Engineer: The target is a DUF7508 domain-containing protein from Actinomycetota: MGIRLDKPWERLDSDSVSSLQAQLGVYQVADGDGNVLSVGYAGARHPFGIRSALEHEIRLHGKKATLFRYEFTSNYRSRWDELLMLHLHDHGQLPDHQRDEEGRVGRLSPN

The starting nanobody, numbered sequentially along its chain, is: DVQLVESGGGLVQPGGSLRLSCAASESISNIILMAWYRQGPGEQRELVAVIMSGGNTDYADSVKGRFTISRDNAKNMVYLLMSNLRPEDTAVYYCNRGIRSPWGQGTQVTVSS

Backbone model:
Amino acid sequence: MGIRLDKPWERLDSDSVSSLQAQLGVYQVADGDGNVLSVGYAGARHPFGIRSALEHEIRLHGKKATLFRYEFTSNYRSRWDELLMLHLHDHGQLPDHQRDEEGRVGRLSPN
Amino acid sequence: DVQLVESGGGLVQPGGSLRLSCAASESISNIILMAWYRQGPGEQRELVAVIMSGGNTDYADSVKGRFTISRDNAKNMVYLLMSNLRPEDTAVYYCNRGIRSPWGQGTQVTVSS
Repeated sequence: MGIRLDKPWERLDSDSVSSLQAQLGVYQVADGDGNVLSVGYAGARHPFGIRSALEHEIRLHGKKATLFRYEFTSNYRSRWDELLMLHLHDHGQLPDHQRDEEGRVGRLSPN
Repeated sequence: DVQLVESGGGLVQPGGSLRLSCAASESISNIILMAWYRQGPGEQRELVAVIMSGGNTDYADSVKGRFTISRDNAKNMVYLLMSNLRPEDTAVYYCNRGIRSPWGQGTQVTVSS
């Protein structure tokens, strides 16, 4: 399927993050086995776009966060919702710290 | 629960076309993911096509280029246009919201020479 963020993983480290363009978008962070730890976005409140968001992810997950991949987009909120829903579809649950989003993106009841 | 009713299946010759319909009992405008799945004889149910609320679509490799998923939010409908059908497309086709949603009865598609 071509709507997932299925680009090759890149190593999540200070050099890789610092070389990113300071743009808005969405991303995934994973452990060394490719298990996704976060599905996130960088919006208007992120001073350096995805770079700022990834720096936070490194602080949040520590040594577990070894891989990342991303997509630049100005439609980051709707794209983030899509990636969350695709993850929920594929795995049955969102990453542990994001389980709060399941009700919103999974919409199990009428409006 | 949103009720989803599949229709439009039938018997068709190889190379033929069908359009499947999925009627929703309520608004689908806020449903992020709508999809078609199929289950062939003795097989597990597999994902065929996905359409996101923003209009982006994706397909299983086996149907890419032959099937088109679309949605009409105003009519609360999701469609699967199937072209150049092959015997291996024979299956019961289901429409679903992707997770924690009951499966409908499906609609049978039979491609027979």

Where do they meet?

Analyst: On a largely helical patch of the target around Glu82, Met85, Leu86, Leu88 and His89, flanked by Ile3 and the stretch from Val105 to Leu108. All three of the binder's CDR loops contribute, along with its framework Tyr37. Every structure and binding verdict here is a prediction from a modeled interface, not a measurement. Each design is compared with the template, the best one so far.

Engineer: What does Leu33→Thr in CDR1 do?

Analyst: Predicted affinity falls sharply. Leu33 rests against the target's Met85 and His89, and with threonine no reliable complex emerges. The shorter, more polar side chain probably cannot cover that patch.

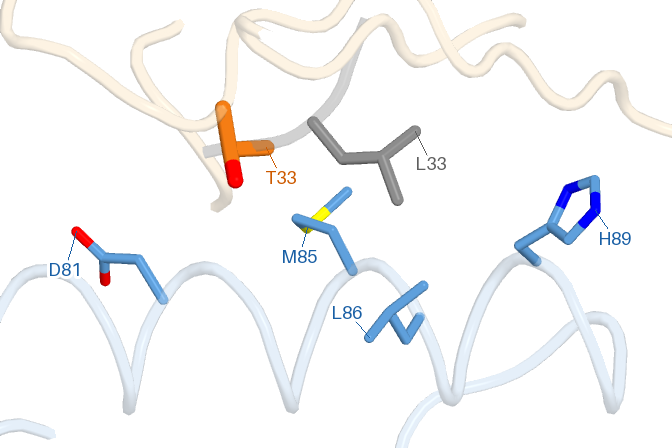
Leu33→Thr near the target's Met85, Leu86 and His89, with the old side chain gray, the new one orange and target residues blue. Only one of the repeated predictions is pictured each time, with dashes for its possible hydrogen bonds; only those that persist from model to model count as bonds in the text.

Engineer: And Ile32→Phe, Met52→Asp, Ile99→Lys and Arg100→Asn together?

Analyst: That design comes out far behind in the prediction, with no dependable placement. It puts charges at 52 and 99, which cover the target's Leu86 and Leu88 respectively, enlarges residue 32 beside Met85, and removes Arg100's salt bridge to the target's Glu102. The blame cannot be divided.

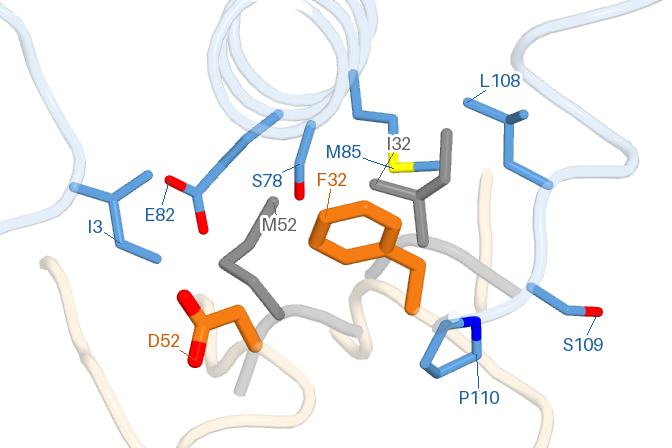
Ile32→Phe and Met52→Asp, with target residues including Ile3, Glu82 and Met85.

Engineer: What about Met52→Val alone, in CDR2?

Analyst: Predicted binding is essentially unchanged, so the template stays. Valine reaches the same target residues as methionine, Ile3, Glu82 and Leu86, although the binder's Leu33 loses touch with His89. A smaller hydrophobic side chain seems sufficient here.

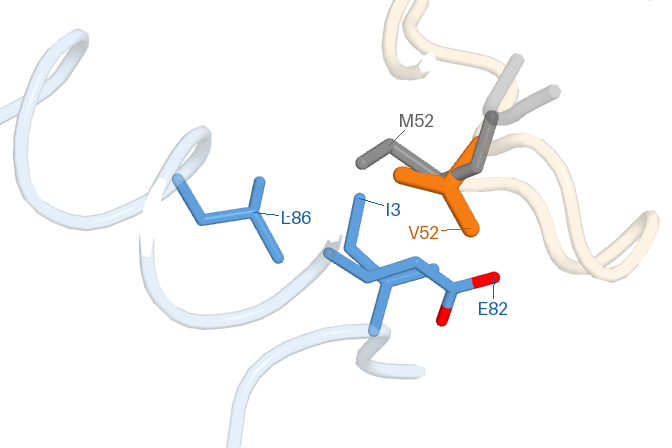
Met52→Val with the target's Ile3, Glu82 and Leu86.

Engineer: How does Asp58→Pro in CDR2 fare?

Analyst: It is inferior by the score. Asp58 lies against the target's Gly2 and Ile3, whereas the proline meets Met85 in a different binding arrangement. Proline's backbone constraints may disfavor the original fit.

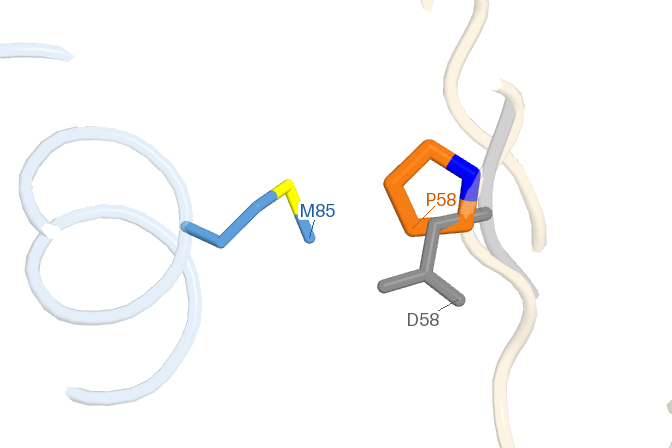
Asp58→Pro and the target's Met85, with the old binder overlaid on the new pose.

Engineer: What happens with Ile99→Phe in CDR3?

Analyst: Predicted affinity rises, and this becomes the template. Isoleucine contacts the target's Met85, Leu88 and Gly92, while phenylalanine contacts Leu88 and Leu108. The broad ring plausibly suits those nonpolar leucines.

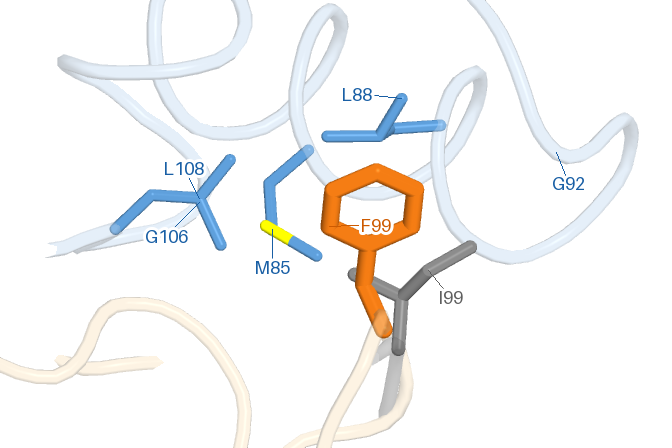
Ile99→Phe among the target's Met85, Leu88, Gly92 and Leu108.

Engineer: And its neighbor, Gly98→Ala?

Analyst: Predicted binding is much weaker. Gly98 only grazes the target's His89, yet adding a methyl group leaves the complex unresolved. The loop may need glycine's tight fit or its unusual backbone angles.

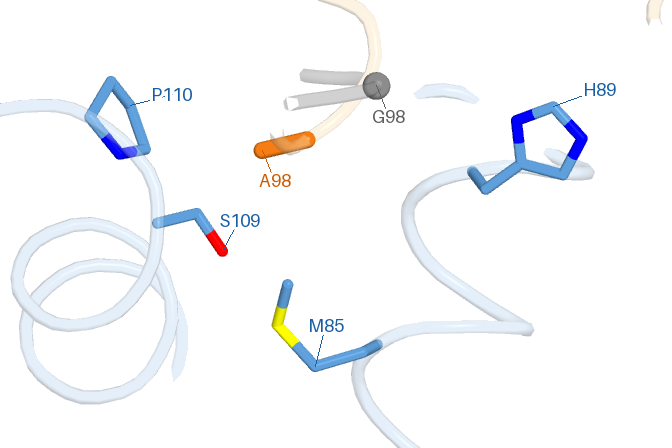
Gly98→Ala with target residues including Met85 and His89.

Engineer: What does Arg97→Asn do in the same loop?

Analyst: It is expected to reduce affinity. Arginine hydrogen-bonds to the backbone of the target's Gly106, while the shorter asparagine just brushes Met85. The binder's Tyr37 and Phe99 gain packing against His89, but Phe99 leaves Leu88. In this template, the lost contacts apparently outweigh the new ones.

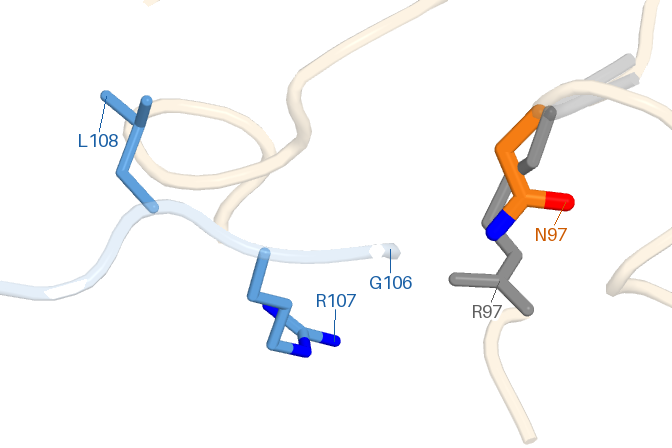
Arg97→Asn beside the target's Gly106, Arg107 and Leu108.

Engineer: How about Ser53→Arg in CDR2?

Analyst: It comes out ahead in the prediction and joins Phe99 in the template. Serine has no lasting contact with the target, but arginine forms a salt bridge with its Asp81. Length and positive charge likely let it reach a partner that serine cannot.

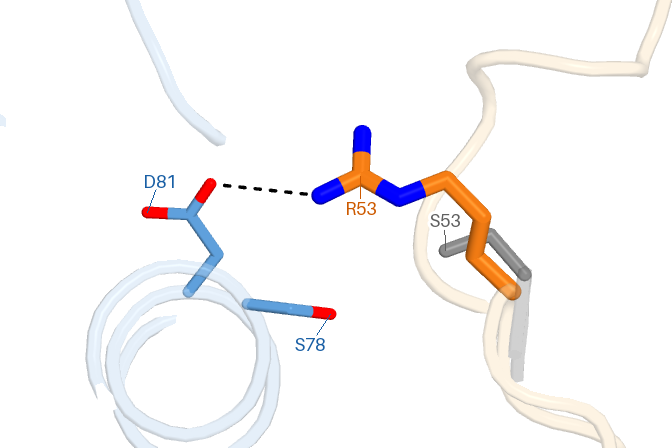
Ser53→Arg near the target's Ser78 and Asp81.

Engineer: And Ser101→Thr in CDR3?

Analyst: Predicted affinity drops steeply. Neither side chain engages the target consistently, but the binder shifts and its Phe99 loses the target's Met85 and Leu88. The effect looks indirect, perhaps through threonine's branching altering the loop.

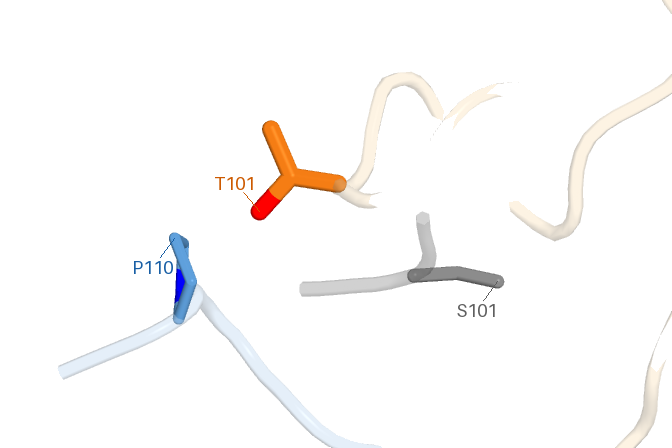
Ser101→Thr with the target's Pro110.

Engineer: What about Asn56→Phe in CDR2?

Analyst: It is far inferior by the score. Asparagine only skims the target's Ile3, and the phenylalanine design has no trustworthy placement. There may be too little room for a ring.

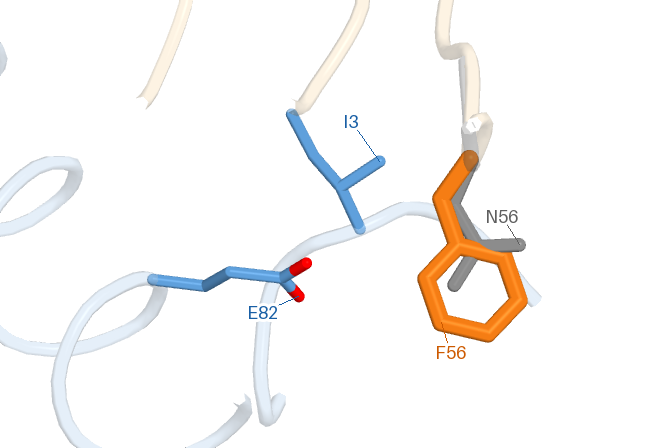
Asn56→Phe near the target's Ile3 and Glu82, with the variant overlaid on the earlier pose.

Engineer: And Asn56→Val?

Analyst: Predicted binding is weaker. Valine makes fuller contact with the target's Ile3 than asparagine does, so the contacts don't explain the loss. Possibly this part of the loop dislikes a side chain that branches close to the backbone.

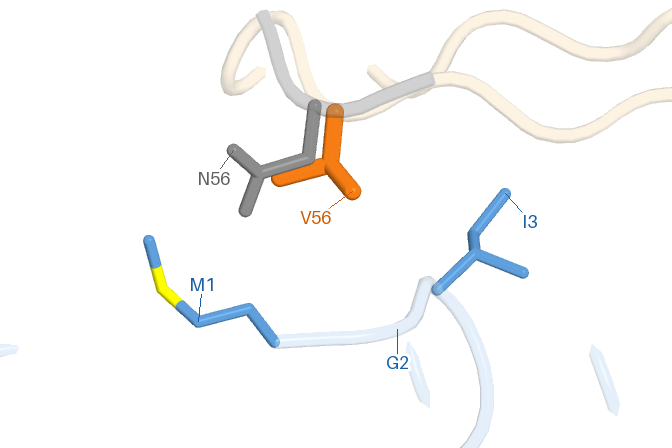
Asn56→Val beside the target's Met1, Gly2 and Ile3.

Engineer: What comes of combining Ile31→Asp, Ile32→Tyr, Met52→Asp and Phe99→Lys?

Analyst: The design falls far behind in the prediction and yields no credible complex. In the template, Ile31 lightly touches the target's Leu108, and Ile32 fits against Asp81, Glu82, Met85 and Val105. Charges again replace hydrophobic residues at 52 and 99, with Asp52 likely facing the target's acidic Glu82. Any of these could contribute.

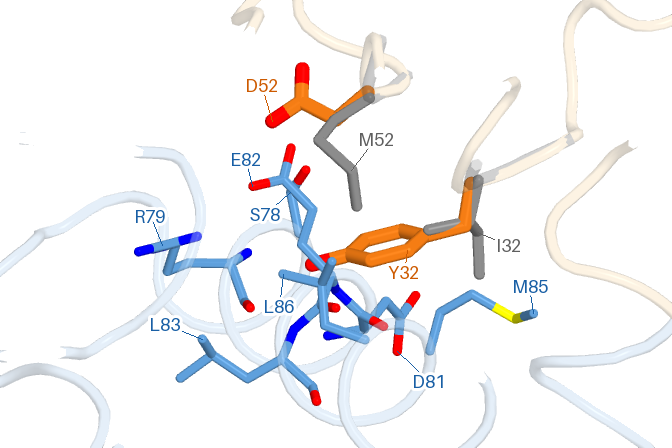
Ile32→Tyr and Met52→Asp overlaid on the earlier pose, with target residues including Asp81, Glu82, Met85 and Leu86.

Engineer: And Glu26→Ser and Ser27→Arg in CDR1, with Gly98→Glu and Phe99→Leu?

Analyst: These are expected to reduce affinity greatly, and the binder's position becomes uncertain. The template's Glu26 hydrogen-bonds to the target's Ser109, Ser27 has no stable contact, and Phe99 covers Met85 and Leu88. Glu98 is a suspect, since even alanine fares badly there, but this design does not isolate it.

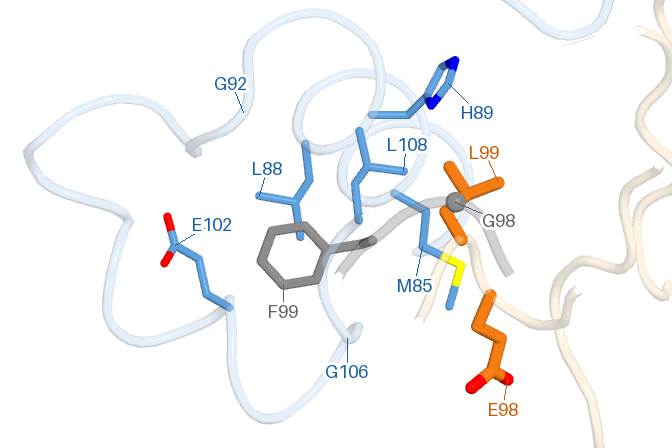
Phe99→Leu and Gly98→Glu, with target residues including Met85, Leu88 and His89.

Engineer: Back at 56, what does Asn56→Asp do?

Analyst: Predicted affinity falls. In place of a glancing contact with the target's Ile3, a negative charge now sits near its Glu82. The side chains are nearly the same shape, so repulsion is a reasonable explanation.

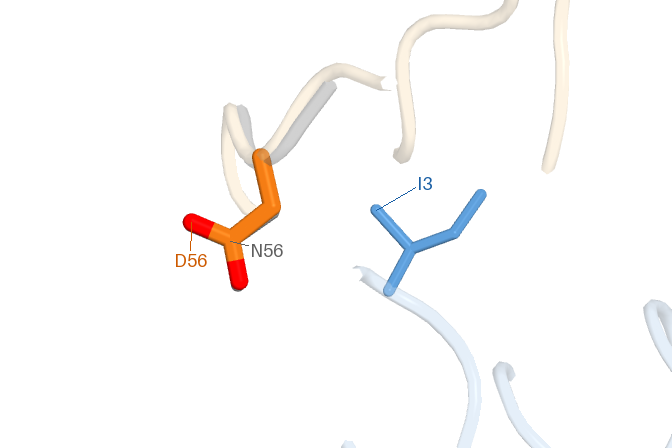
Asn56→Asp with the target's Ile3.

Engineer: How does Leu33→Asn fare?

Analyst: It comes out far behind in the prediction, with no convincing binding arrangement. A polar amide is probably a poor substitute for leucine against the target's Met85 and His89.

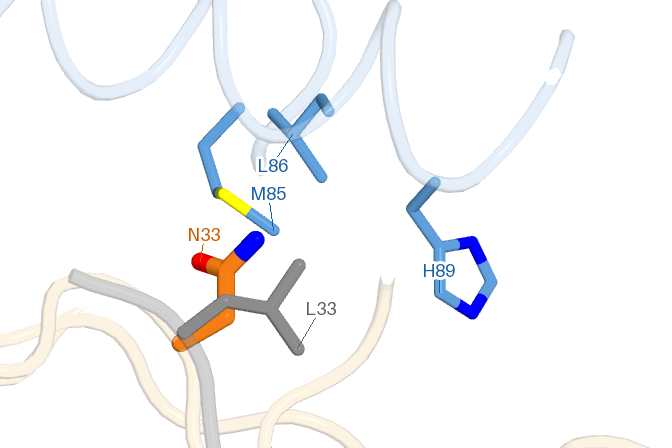
Leu33→Asn overlaid on the earlier pose, near the target's Met85, Leu86 and His89.

Engineer: And Leu33→Pro?

Analyst: Predicted binding is much weaker, again without a settled complex. Proline is nonpolar, but it lacks leucine's reach toward the target's Met85 and His89 and restricts the backbone. Together, the substitutions at 33 suggest that size and shape matter as well as hydrophobicity.

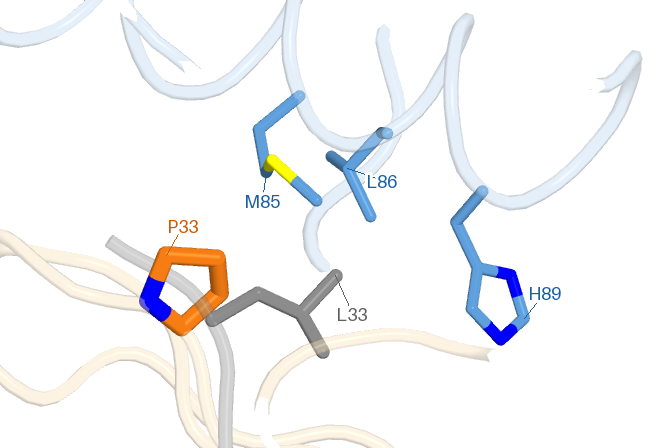
Leu33→Pro overlaid on the earlier pose, with the target's Met85, Leu86 and His89.

Engineer: What about Glu26→Gln, Ile32→His, Arg97→Ile and Arg100→Gln?

Analyst: The combination is far inferior by the score, and no reliable pose results. Isoleucine's side chain cannot replace Arg97's hydrogen bond to the target's Gly106, and histidine brings polarity where Ile32 meets Met85 and Val105. Glu26's bond to Ser109 may also change, while Arg100 has no persistent contact in this template. The individual effects are unknown.

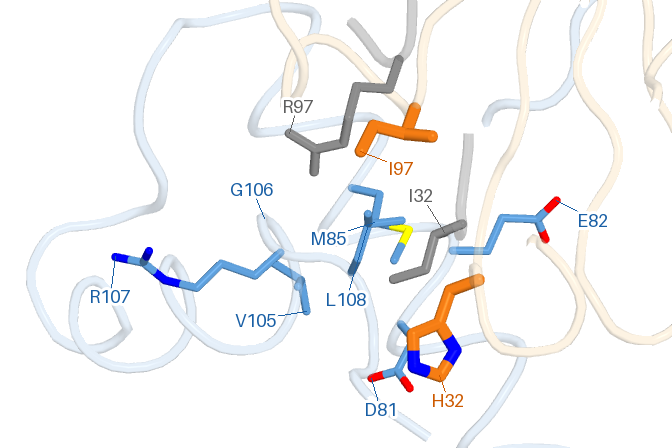
Ile32→His and Arg97→Ile, with target residues including Met85, Val105, Gly106 and Leu108.

Engineer: And Ile31→Thr, Asn56→Gly, Arg97→Asn and Phe99→Ile?

Analyst: Predicted affinity rises, making this the template. Where Ile31 only grazes the target's Leu108, Thr31 packs against it and hydrogen-bonds to its backbone. Asn97 keeps arginine's contacts with Gly106 and Leu108 and adds Met85. Ile99 holds Leu88 but gives up Met85, and Gly56 still just brushes Ile3. The binder's framework Val2 and Leu4 also gain contacts with Ser109 and Leu108, respectively.

No single mutation can take the credit. Asn97 alone lowers predicted affinity in an earlier template, and Phe99 earlier outranks isoleucine, so their value seems to depend on their surroundings.

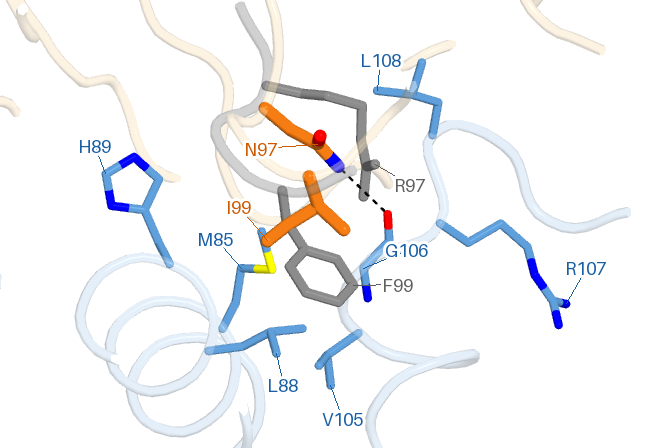
Arg97→Asn and Phe99→Ile, with target residues including Met85, Leu88, Gly106 and Leu108.

Engineer: Which design is best overall?

Analyst: That last one, which is far ahead of the start in the prediction and has a confidently modeled interface. It carries Ile31→Thr, Ser53→Arg, Asn56→Gly and Arg97→Asn, with position 99 back to isoleucine.

Its sequence is: DVQLVESGGGLVQPGGSLRLSCAASESISNTILMAWYRQGPGEQRELVAVIMRGGGTDYADSVKGRFTISRDNAKNMVYLLMSNLRPEDTAVYYCNNGIRSPWGQGTQVTVSS

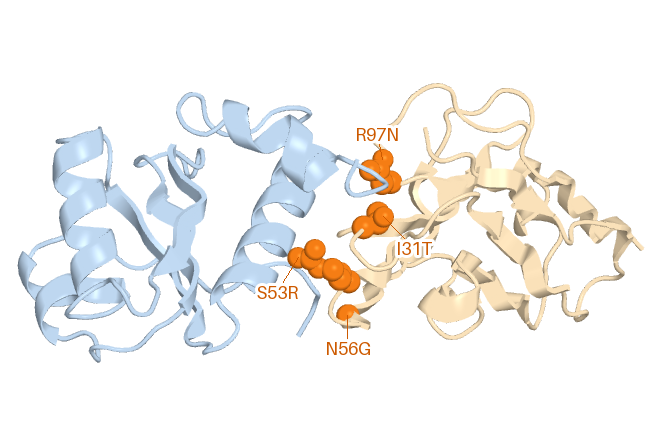
The whole final complex, with the target pale blue, the binder pale orange and side chains that differ from the start as orange spheres.

Engineer: So what does this target want from a binder?

Analyst: The predictions favor hydrophobic cover over its helical patch: the binder's Ile32 and Leu33 on Met85, methionine or valine at 52 against Ile3 and Leu86, and isoleucine or phenylalanine at 99 on Leu88. Around that core they favor well-placed polar groups, with Arg53 pairing with the target's Asp81 and Tyr37 bonding to His89. In the best design, Thr31 and Asn97 bond to the target's backbone at Leu108 and Gly106, and Asp58 pairs with its Arg4.

They disfavor shorter or polar replacements for the binder's Leu33, proline at 58, and phenylalanine, valine or aspartate at 56. Charges at 52 and 99 look risky, though they appear only in combinations. The predictions also favor keeping Gly98 and Ser101, which hardly touch the target but may hold CDR3 in shape.